# Mutating a nanobody against an actinomycete cupin

The target is a cupin from Actinomycetes, possibly a single domain of the protein.

Target sequence: MSTQKQPTTATVKGPEEWFTGDAYFNAYYTGRAPSRVRLNLVRFTPGAHTAWHRHAVGQILHVTEGRGYVQSLGEDLVELHPGDTVYTPAGEWHWHGATADNFMCHLALWEAPTNSGDPETEWGDKLTDGQYPTDTTHTTS

Starting nanobody, numbered sequentially along the chain: QVQLQESGGGLVQAGGSLRLSCAVSGIDVGDLTIYWYRQAPGKQRELVAIIDDYDDITYADSAKGRFTISRDNTKNTVYLQMDNLKPEDTAVYYCNAQQNFLDYWGQGTQVTVSS

Predicted structure:
């Protein structure tokens, strides 16, 4: 086996049950044992965002373009800019997405678990009214 | 629409066997990683077994040597063969399917092992 350039993958739209607005995914790498990594490019249109979700091993986001938010349940909103890297800890419910007026693109990295009662990815509810910041909450940074 | 349906649970005496099924519709089971979990009343959900989309298999320590996970692509179904059952195996058993960020659950099937 040798170093191989990974083939391009088709863009997949995030399903409406877990995404508000339009989000698009490209799978860049799916690890095979002993690797368990998942690496995606994710592109959110303005205002688009995930439902609450969590990963058994946690999730890393690395922002490549635009402006976004990430928020863990019960914690303050964090604004994201290109070059930012954030880690949402194992089992922690969070959401993330674009600001109301910009695209946001990021790499997403997480791992498949080998010994956890929590699944690799677990989806919860979409955000309700007032949980997603409006344009007025955006303007202060 | 993706759906998972567990079946094959029931009451069995210690030392007996059951085969659980996770029937998948709406997506090819060969493209999924399938997890079996179990949860007894008042306990945390725990992993039992994993089969990925390359047929690589992982067992929890409690399942090794007694349980066998397998996939039948022609029936779009994953199985959990459970042999030499013990009272501590009593739980609701759930299948979970993962593909990248996709996450689907069945409703669970009760397994009860009497002493």
């Amino acid at each position: 086996m040798s170093t191989q350039k990974q083939p391009t993958t088709a863009t997949v739209k995030g399903p409406e049950e877990w995404f508000t607005g339009d989000a698009y995914f490209n799978a860049y790498y799916t690890g095979r044992a002993p690797s368990r990594v998942r690496l995606n490019l994710v592109r959110f249109t303005p205002g688009a965002h995930t439902a609450w979700h969590r990963h058994a091993v946690g999730q890393i986001l690395h922002v490549t373009e635009g402006r976004g938010y990430v928020q863990s349940l019960g914690e303050d909103l964090v604004e994201l800019h290109p070059g930012d890297t954030v880690y949402t800890p194992a089992g922690e419910w969070h959401w993330h997405g674009a600001t109301a007026d910009n695209f946001m693109c990021h790499l997403a990295l997480w791992e498949a678990p080998t010994n956890s009662g929590d699944p690799e990815t677990e989806w919860g509810d979409k955000l309700t009214d007032g949980q997603y910041p409006t344009d007025t909450t955006h303007t202060t940074s | 629409q993706v759906q998972l349906q567990e079946s094959g649970g029931g009451l069995v005496q210690a030392g007996g066997s059951l085969r659980l099924s996770c029937a998948v519709s709406g997506i090819d089971v060969g493209d999924l990683t399938i997890y079996w979990y179990r949860q007894a009343p008042g306990k945390q959900r725990e992993l039992v077994a994993i089969i990925d989309d390359y047929d690589d298999i992982t067992y929890a320590d409690s399942a090794k040597g007694r349980f066998t996970i397998s996939r039948d692509n022609t029936k779009n179904t994953v199985y959990l063969q459970m042999d030499n059952l013990k009272p501590e195996d009593t739980a609701v058993y759930y299948c979970n399917a993962q593909q990248n960020f996709l996450d689907y659950w069945g409703q669970g099937t009760q397994v009860t092992v009497s002493s």

All structures and effects on binding are a model's best guesses, computed rather than measured.

## 1. p.Gln98Leu, p.Asn100Glu, p.Phe101Glu and p.Asp103Ser

All four mutations fall in the binder's CDR3. Gln98, Asn100 and Asp103 hydrogen-bond to target Thr121, Asn40 and Trp123, respectively, while Phe101 lies against target Pro15, Trp18, Phe19, Phe25, Trp110 and Trp123.

According to the prediction, this mutant binds far worse than the starting design. The model cannot place it reliably, so its contacts are unknown. Bringing negative charge to an aromatic surface is a plausible cause, although no mutation is tested separately.

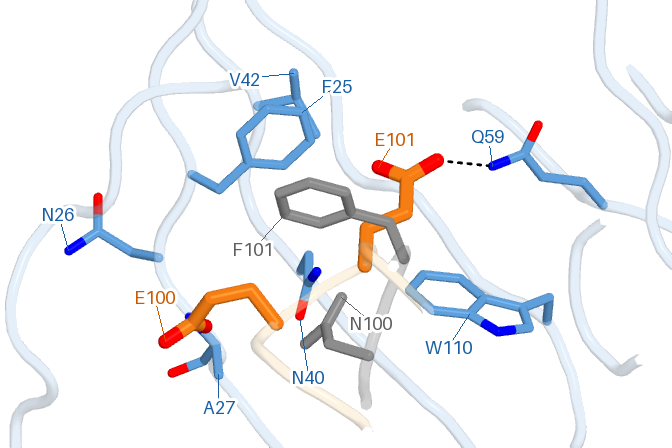
Binder p.Phe101Glu and p.Asn100Glu near target Phe25, Asn40 and Trp110, with old side chains gray, new ones orange and target residues blue. Each close-up shows one of several predicted models, with close polar atoms joined by dashes; the text goes by what most predictions agree on, which may be fewer bonds.

## 2. p.Leu102Phe and p.Asp103Ser

In the starting CDR3, Leu102 touches target Trp18, and Asp103 meets target Thr121 and Trp123.

Under these mutations, predicted affinity goes up, and both are carried forward. Phe102 reaches target Val12 and Pro15 as well as Trp18, and Ser103 hydrogen-bonds to the backbone of target Thr121. The larger ring probably covers more nonpolar surface, but the serine may also contribute.

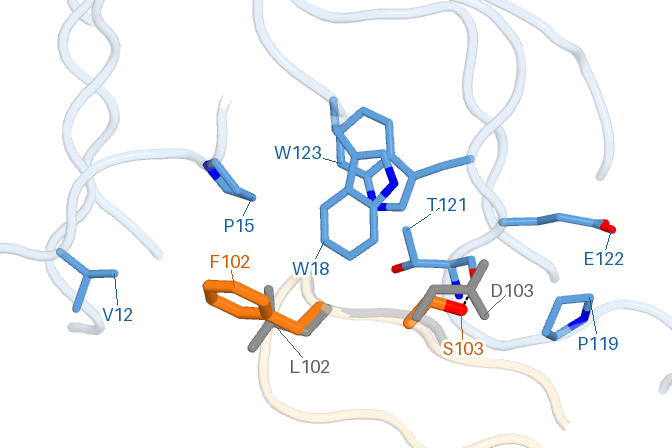
Binder p.Asp103Ser and p.Leu102Phe near target Val12, Pro15, Trp18 and Thr121.

## 3. p.Thr33Ile, p.Asp53Ile, p.Gln99Tyr and p.Phe101Ser

Thr33 in CDR1 grazes target Arg38, while Asp53 in CDR2 and Gln99 in CDR3 have no consistent partner. Binder Phe101 contacts a broad patch including target Pro15, Phe19, Phe25 and Trp110.

With these mutations, the binder's modelled hold tightens, and all four are kept. Ile53 meets target Thr30 and Tyr99 meets target Val12, while Ile33 stays marginal. Ser101 retains contact with target Trp110 and a backbone hydrogen bond to Trp123. Binder Tyr54 also gains a hydrogen bond to the backbone of target Thr30, and binder Asp56 a salt bridge to target Arg32. These additions may outweigh the lost ring, though the credit cannot be divided.

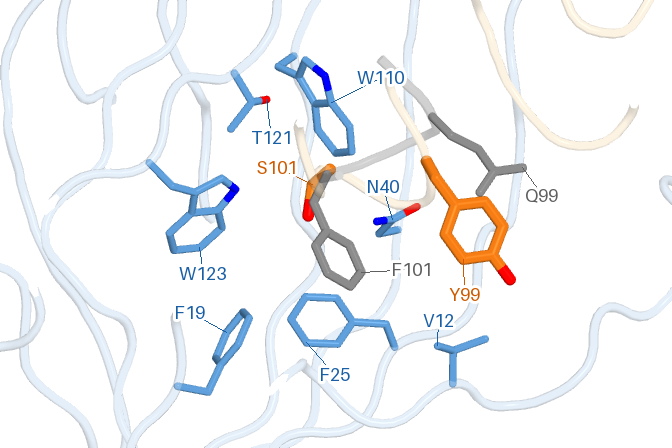
Binder p.Phe101Ser and p.Gln99Tyr near target Val12, Phe25, Trp110 and Trp123.

## 4. p.Tyr99His and p.Ser103Arg

In CDR3, Tyr99 rests against target Val12, and Ser103 hydrogen-bonds to the backbone of target Thr121.

The predicted effect on binding is strongly detrimental, and the pair is discarded. His99 still touches target Val12, but Arg103 meets target Pro119 instead of Thr121. The binder shifts, and its Tyr35 loses a hydrogen bond to target Glu120. Arginine may be too long for this site, although the histidine could share the blame.

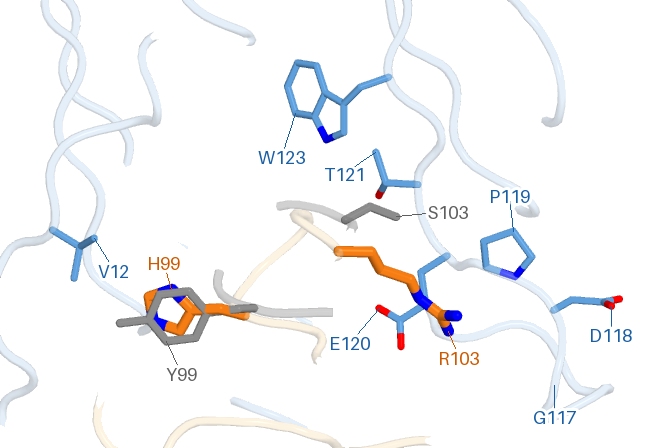
Binder p.Ser103Arg and p.Tyr99His near target Val12, Pro119 and Thr121.

## 5. p.Tyr54Asn

Tyr54 in CDR2 lies against target Thr30 and Arg32 and hydrogen-bonds to the Thr30 backbone.

In silico, affinity declines relative to the best design so far, so tyrosine stays. Asn54 hydrogen-bonds to target Arg32 but leaves Thr30. The small amide apparently cannot replace a ring that spans both residues.

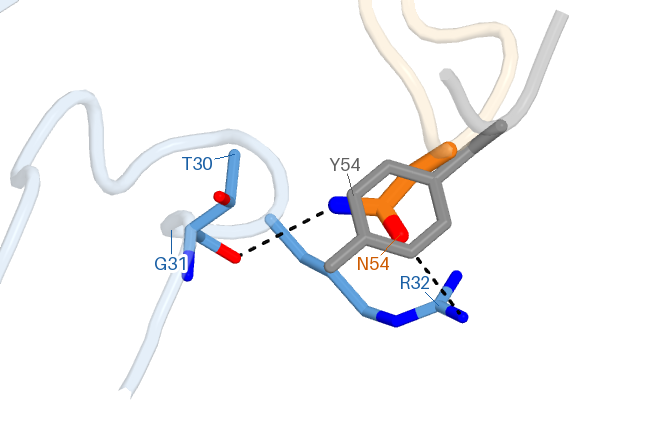
Binder p.Tyr54Asn beside target Thr30, Gly31 and Arg32.

## 6. p.Phe102His

By this stage, Phe102 in CDR3 covers target Gly14, Pro15, Trp18, Phe19 and Phe25, much of which binder Phe101 once touched.

According to the prediction, the mutant binds far worse than the best design so far, and it is dropped. Of that patch, His102 keeps only target Pro15 and Trp18. A smaller, more polar ring is probably a poor match for this hydrophobic surface.

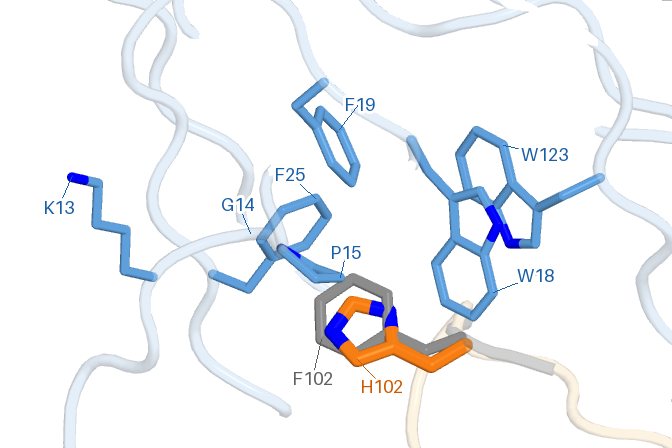
Binder p.Phe102His near target Pro15, Trp18, Phe19 and Phe25.

## 7. p.Ser101Ile

Ser101 in CDR3 touches target Trp110 and hydrogen-bonds through its backbone to target Trp123.

Under p.Ser101Ile, predicted affinity holds about steady, and serine is retained. Ile101 keeps these interactions and also lies against target Phe25, His55 and Trp123. The extra contacts bring no evident benefit, for reasons the structure leaves unclear.

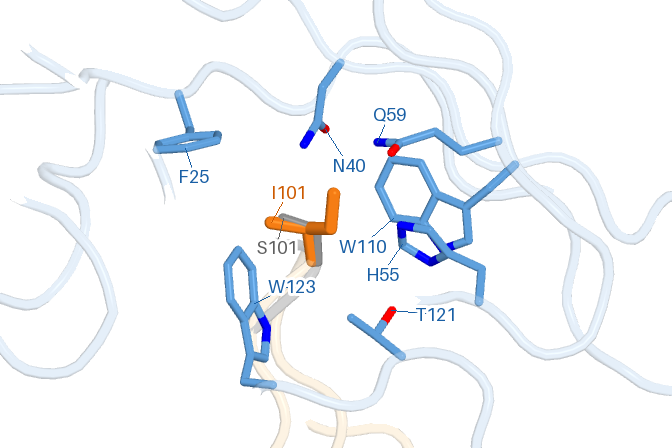
Binder p.Ser101Ile near target Phe25, His55, Trp110 and Trp123.

## 8. p.Tyr54Asn and p.Ser101His

Binder Tyr54 spans target Thr30 and Arg32, and binder Ser101 adjoins target Trp110 and Trp123.

With this pair, the modelled hold loosens, and neither mutation is kept. Asn54 again leaves target Thr30, while His101 gains hydrogen bonds to target Asn40 and Gln59. Since p.Tyr54Asn alone also lowers predicted affinity, it may explain the result, and the histidine's new bonds do not make up the loss.

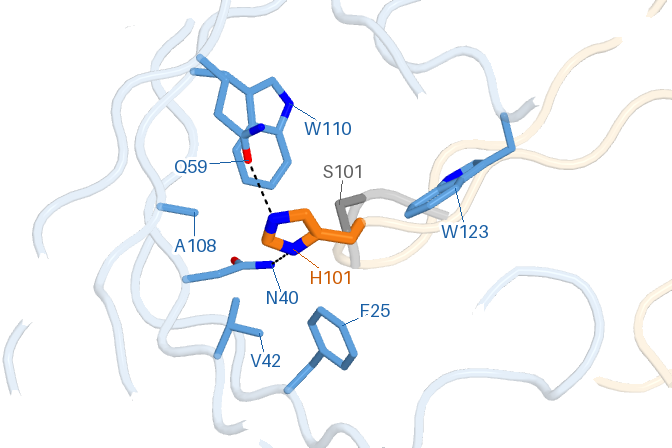
Binder p.Ser101His near target Phe25, Asn40, Gln59 and Trp110.

## 9. p.Asn100Ser

In the best design so far, Asn100 in CDR3 lies against target Phe25.

The computed effect on binding is strongly detrimental, so asparagine remains. Ser100 trades that contact for a hydrogen bond to target Asn40. Binder Gln98 and Ser103 lose their bonds to the backbone of target Thr121, and framework Arg45 loses its bond to target Gly117. Leaning on target Phe25 may therefore help to seat the whole loop.

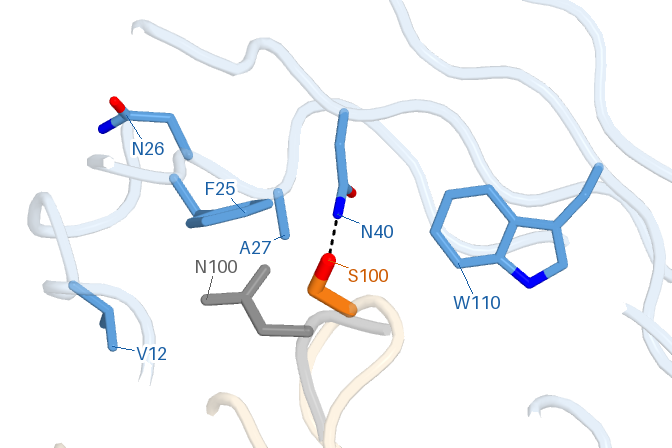
Binder p.Asn100Ser near target Phe25, Ala27 and Asn40.

## 10. p.Tyr35Val

Tyr35 in CDR1 touches and hydrogen-bonds to target Glu120.

In silico, affinity is on par with the best design so far, which keeps its tyrosine. Val35 makes no lasting contact with the target. The lost bond seems to be worth little, perhaps because water satisfies the glutamate equally well.

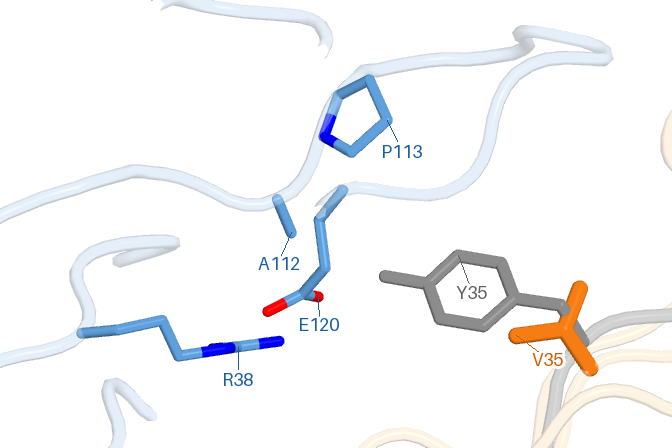
Binder p.Tyr35Val near target Arg38, Pro113 and Glu120.

## 11. p.Ile53Val

Ile53 in CDR2 rests against target Thr30.

According to the prediction, the mutant binds much like the best design so far, and isoleucine stays. The shorter Val53 only brushes target Thr30, which suggests that close contact here is a minor contributor.

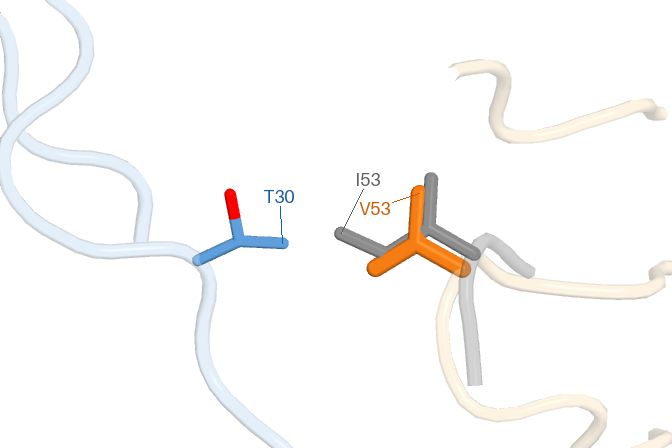
Binder p.Ile53Val beside target Thr30.

## 12. p.Tyr35Leu, p.Ser101Asn, p.Phe102Val and p.Tyr104Phe

Binder Tyr35 bonds to target Glu120. In CDR3, Ser101 touches target Trp110, Phe102 covers the hydrophobic patch, and Tyr104 meets target Trp18.

Under these mutations, predicted affinity goes down sharply, and none is kept. The binder shifts: Leu35 has no stable partner, Asn101 bonds to target Asn40, Val102 retains only target Phe25, and Phe104 moves to target Val12 and Pro15. Given the result for p.Phe102His, losing the phenyl ring at 102 is a likely but unproven cause.

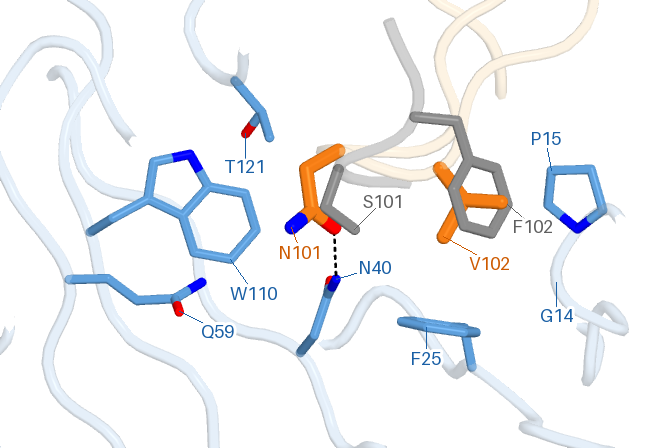
Binder p.Phe102Val and p.Ser101Asn near target Pro15, Phe25, Asn40 and Trp110.

## 13. p.Tyr54Lys, p.Asp56Glu, p.Ser101Asn and p.Tyr104Trp

In CDR2, Tyr54 lies against target Thr30 and Arg32, and Asp56 forms a salt bridge with that arginine. In CDR3, Ser101 and Tyr104 touch target Trp110 and Trp18, respectively.

With these mutations, the modelled hold loosens greatly, and the set is discarded. Glu56, Asn101 and Trp104 preserve their predecessors' contacts, but Lys54 places a positive charge beside target Arg32. Binder Ile53 also loses target Thr30, and binder Phe102 loses target Trp18. Charge repulsion is a reasonable suspect, though it is not tested alone.

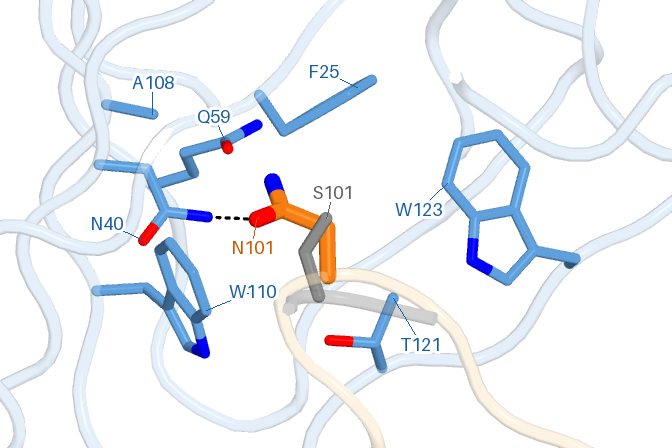
Binder p.Ser101Asn near target Phe25, Trp110 and Trp123.

## 14. p.Tyr35Phe, p.Ile53Leu, p.Phe102Val and p.Ser103Ala

Binder Tyr35 and Ser103 hydrogen-bond to target Glu120 and Thr121, respectively. Binder Ile53 touches target Thr30, and binder Phe102 covers the patch around target Trp18.

The predicted effect on binding is strongly detrimental, and all four are dropped. No trustworthy arrangement of the complex emerges. Shrinking residue 102 and removing the hydroxyl at 103 could both weaken CDR3's grip, but this remains conjecture.

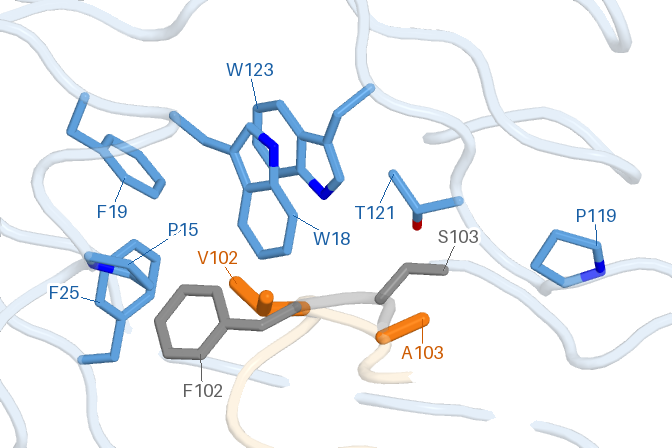
Binder p.Phe102Val and p.Ser103Ala near target Trp18, Phe19 and Thr121.

## 15. p.Tyr99Leu

Tyr99 in CDR3 lies against target Val12.

In silico, affinity declines relative to the best design so far, so tyrosine is retained. Leu99 finds no consistent target contact. Hydrophobicity alone seems insufficient here, and a ring's shape and reach may be needed to meet target Val12.

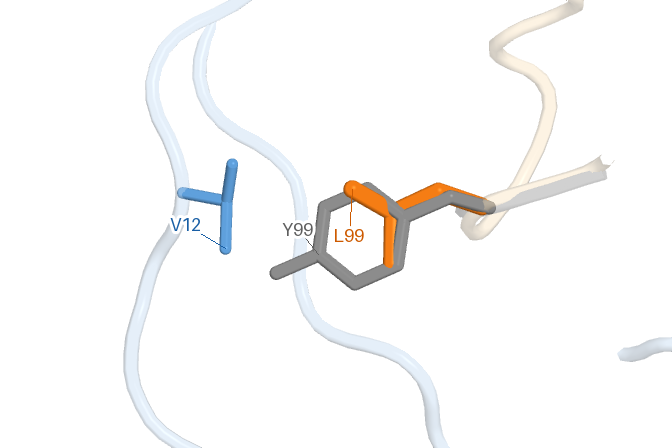
Binder p.Tyr99Leu near target Val12.

## 16. p.Asp56Glu and p.Ser101Phe

Binder Asp56 pairs with target Arg32, and binder Ser101 adjoins target Trp110 and Trp123.

According to the prediction, this mutant binds far worse than the best design so far, and it is set aside. Glu56 keeps the salt bridge, and the restored Phe101 contacts target Phe19, Phe25, Trp110 and Trp123, while binder Tyr99 loses target Val12. The contacts do not readily explain so large a drop. Phe101 may compete for space with binder Phe102, but the glutamate cannot be excluded.

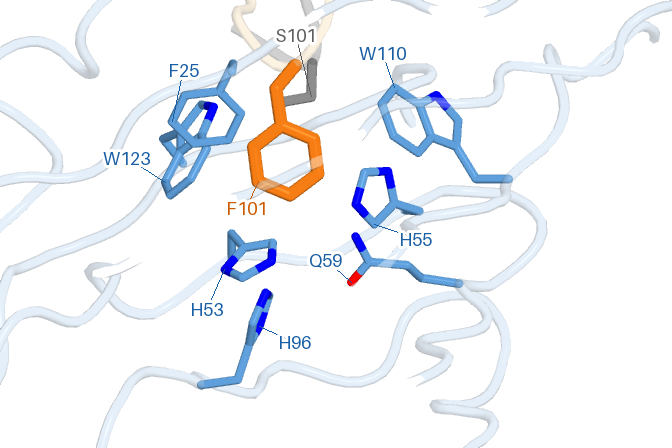
Binder p.Ser101Phe near target Phe25, His55, Trp110 and Trp123.

## 17. p.Asn100Leu

Asn100 in CDR3 sets its polar side chain against target Phe25.

Under p.Asn100Leu, predicted affinity goes up, and the mutation is carried forward. Leu100 contacts target Val12 and Ala27 as well as Phe25, and binder Gln98 gains a hydrogen bond to target Thr121. Leucine probably suits this nonpolar site better than an amide of similar size, consistent with the poor showing of the small, polar serine.

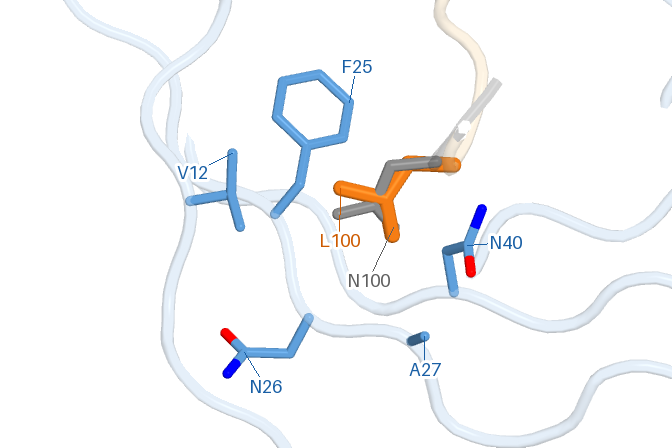
Binder p.Asn100Leu near target Val12, Phe25 and Ala27.

## 18. p.Ile53Leu and p.Phe102Leu

Binder Ile53 touches target Thr30, and binder Phe102 covers target Gly14, Pro15, Trp18, Phe19 and Phe25.

With this pair, the modelled hold loosens, and neither mutation is kept. Leu53 still meets target Thr30, although binder Tyr54 no longer rests against it. Leu102 gains target Trp123 but gives up Gly14 and Phe25. The lost ring is the likelier cause, since position 53 tolerates valine, but the two effects are not separated.

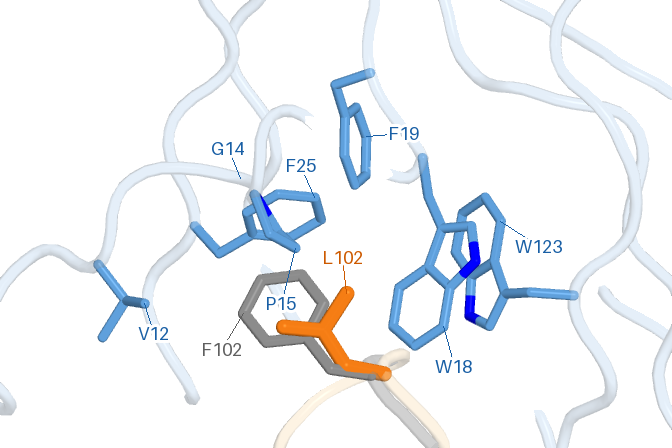
Binder p.Phe102Leu near target Gly14, Trp18, Phe25 and Trp123.

## The best design

Mutant 17 is the best overall and is predicted to bind far better than the start, with a confidently modelled interface. It carries p.Thr33Ile, p.Asp53Ile, p.Gln99Tyr, p.Asn100Leu, p.Phe101Ser, p.Leu102Phe and p.Asp103Ser.

Final sequence: QVQLQESGGGLVQAGGSLRLSCAVSGIDVGDLIIYWYRQAPGKQRELVAIIDIYDDITYADSAKGRFTISRDNTKNTVYLQMDNLKPEDTAVYYCNAQYLSFSYWGQGTQVTVSS

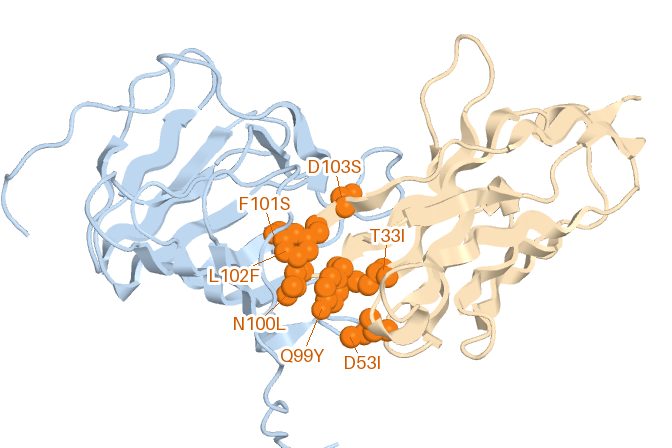
The final complex, with the target pale blue, the binder pale orange and side chains that differ from the start as orange spheres.

## What the target wants from a binder

The predictions favor a CDR3 that covers the target's hydrophobic surface: phenylalanine at binder position 102 against target Pro15, Trp18, Phe19 and Phe25, leucine at 100 against target Val12, Phe25 and Ala27, and tyrosine at 99 against target Val12. Binder position 101 bonds through its backbone to target Trp123, and serine or isoleucine serves equally well. Binder Gln98 and Ser103 hydrogen-bond to target Thr121, though neither is tested alone.

In CDR2, the predictions favor tyrosine at 54 across target Thr30 and Arg32, with binder Asp56 supplying a salt bridge. Binder positions 35 and 53 each tolerate valine, and framework Tyr37, Arg45 and Trp105 support the interface at target Gly117 and Pro119.

The predictions argue against small polar residues at binder positions 54 and 100, histidine at 102 and leucine at 99. Less certainly, they disfavor valine or leucine at 102, phenylalanine at both 101 and 102, arginine at 103, acidic residues facing the aromatic patch and positive charge beside target Arg32.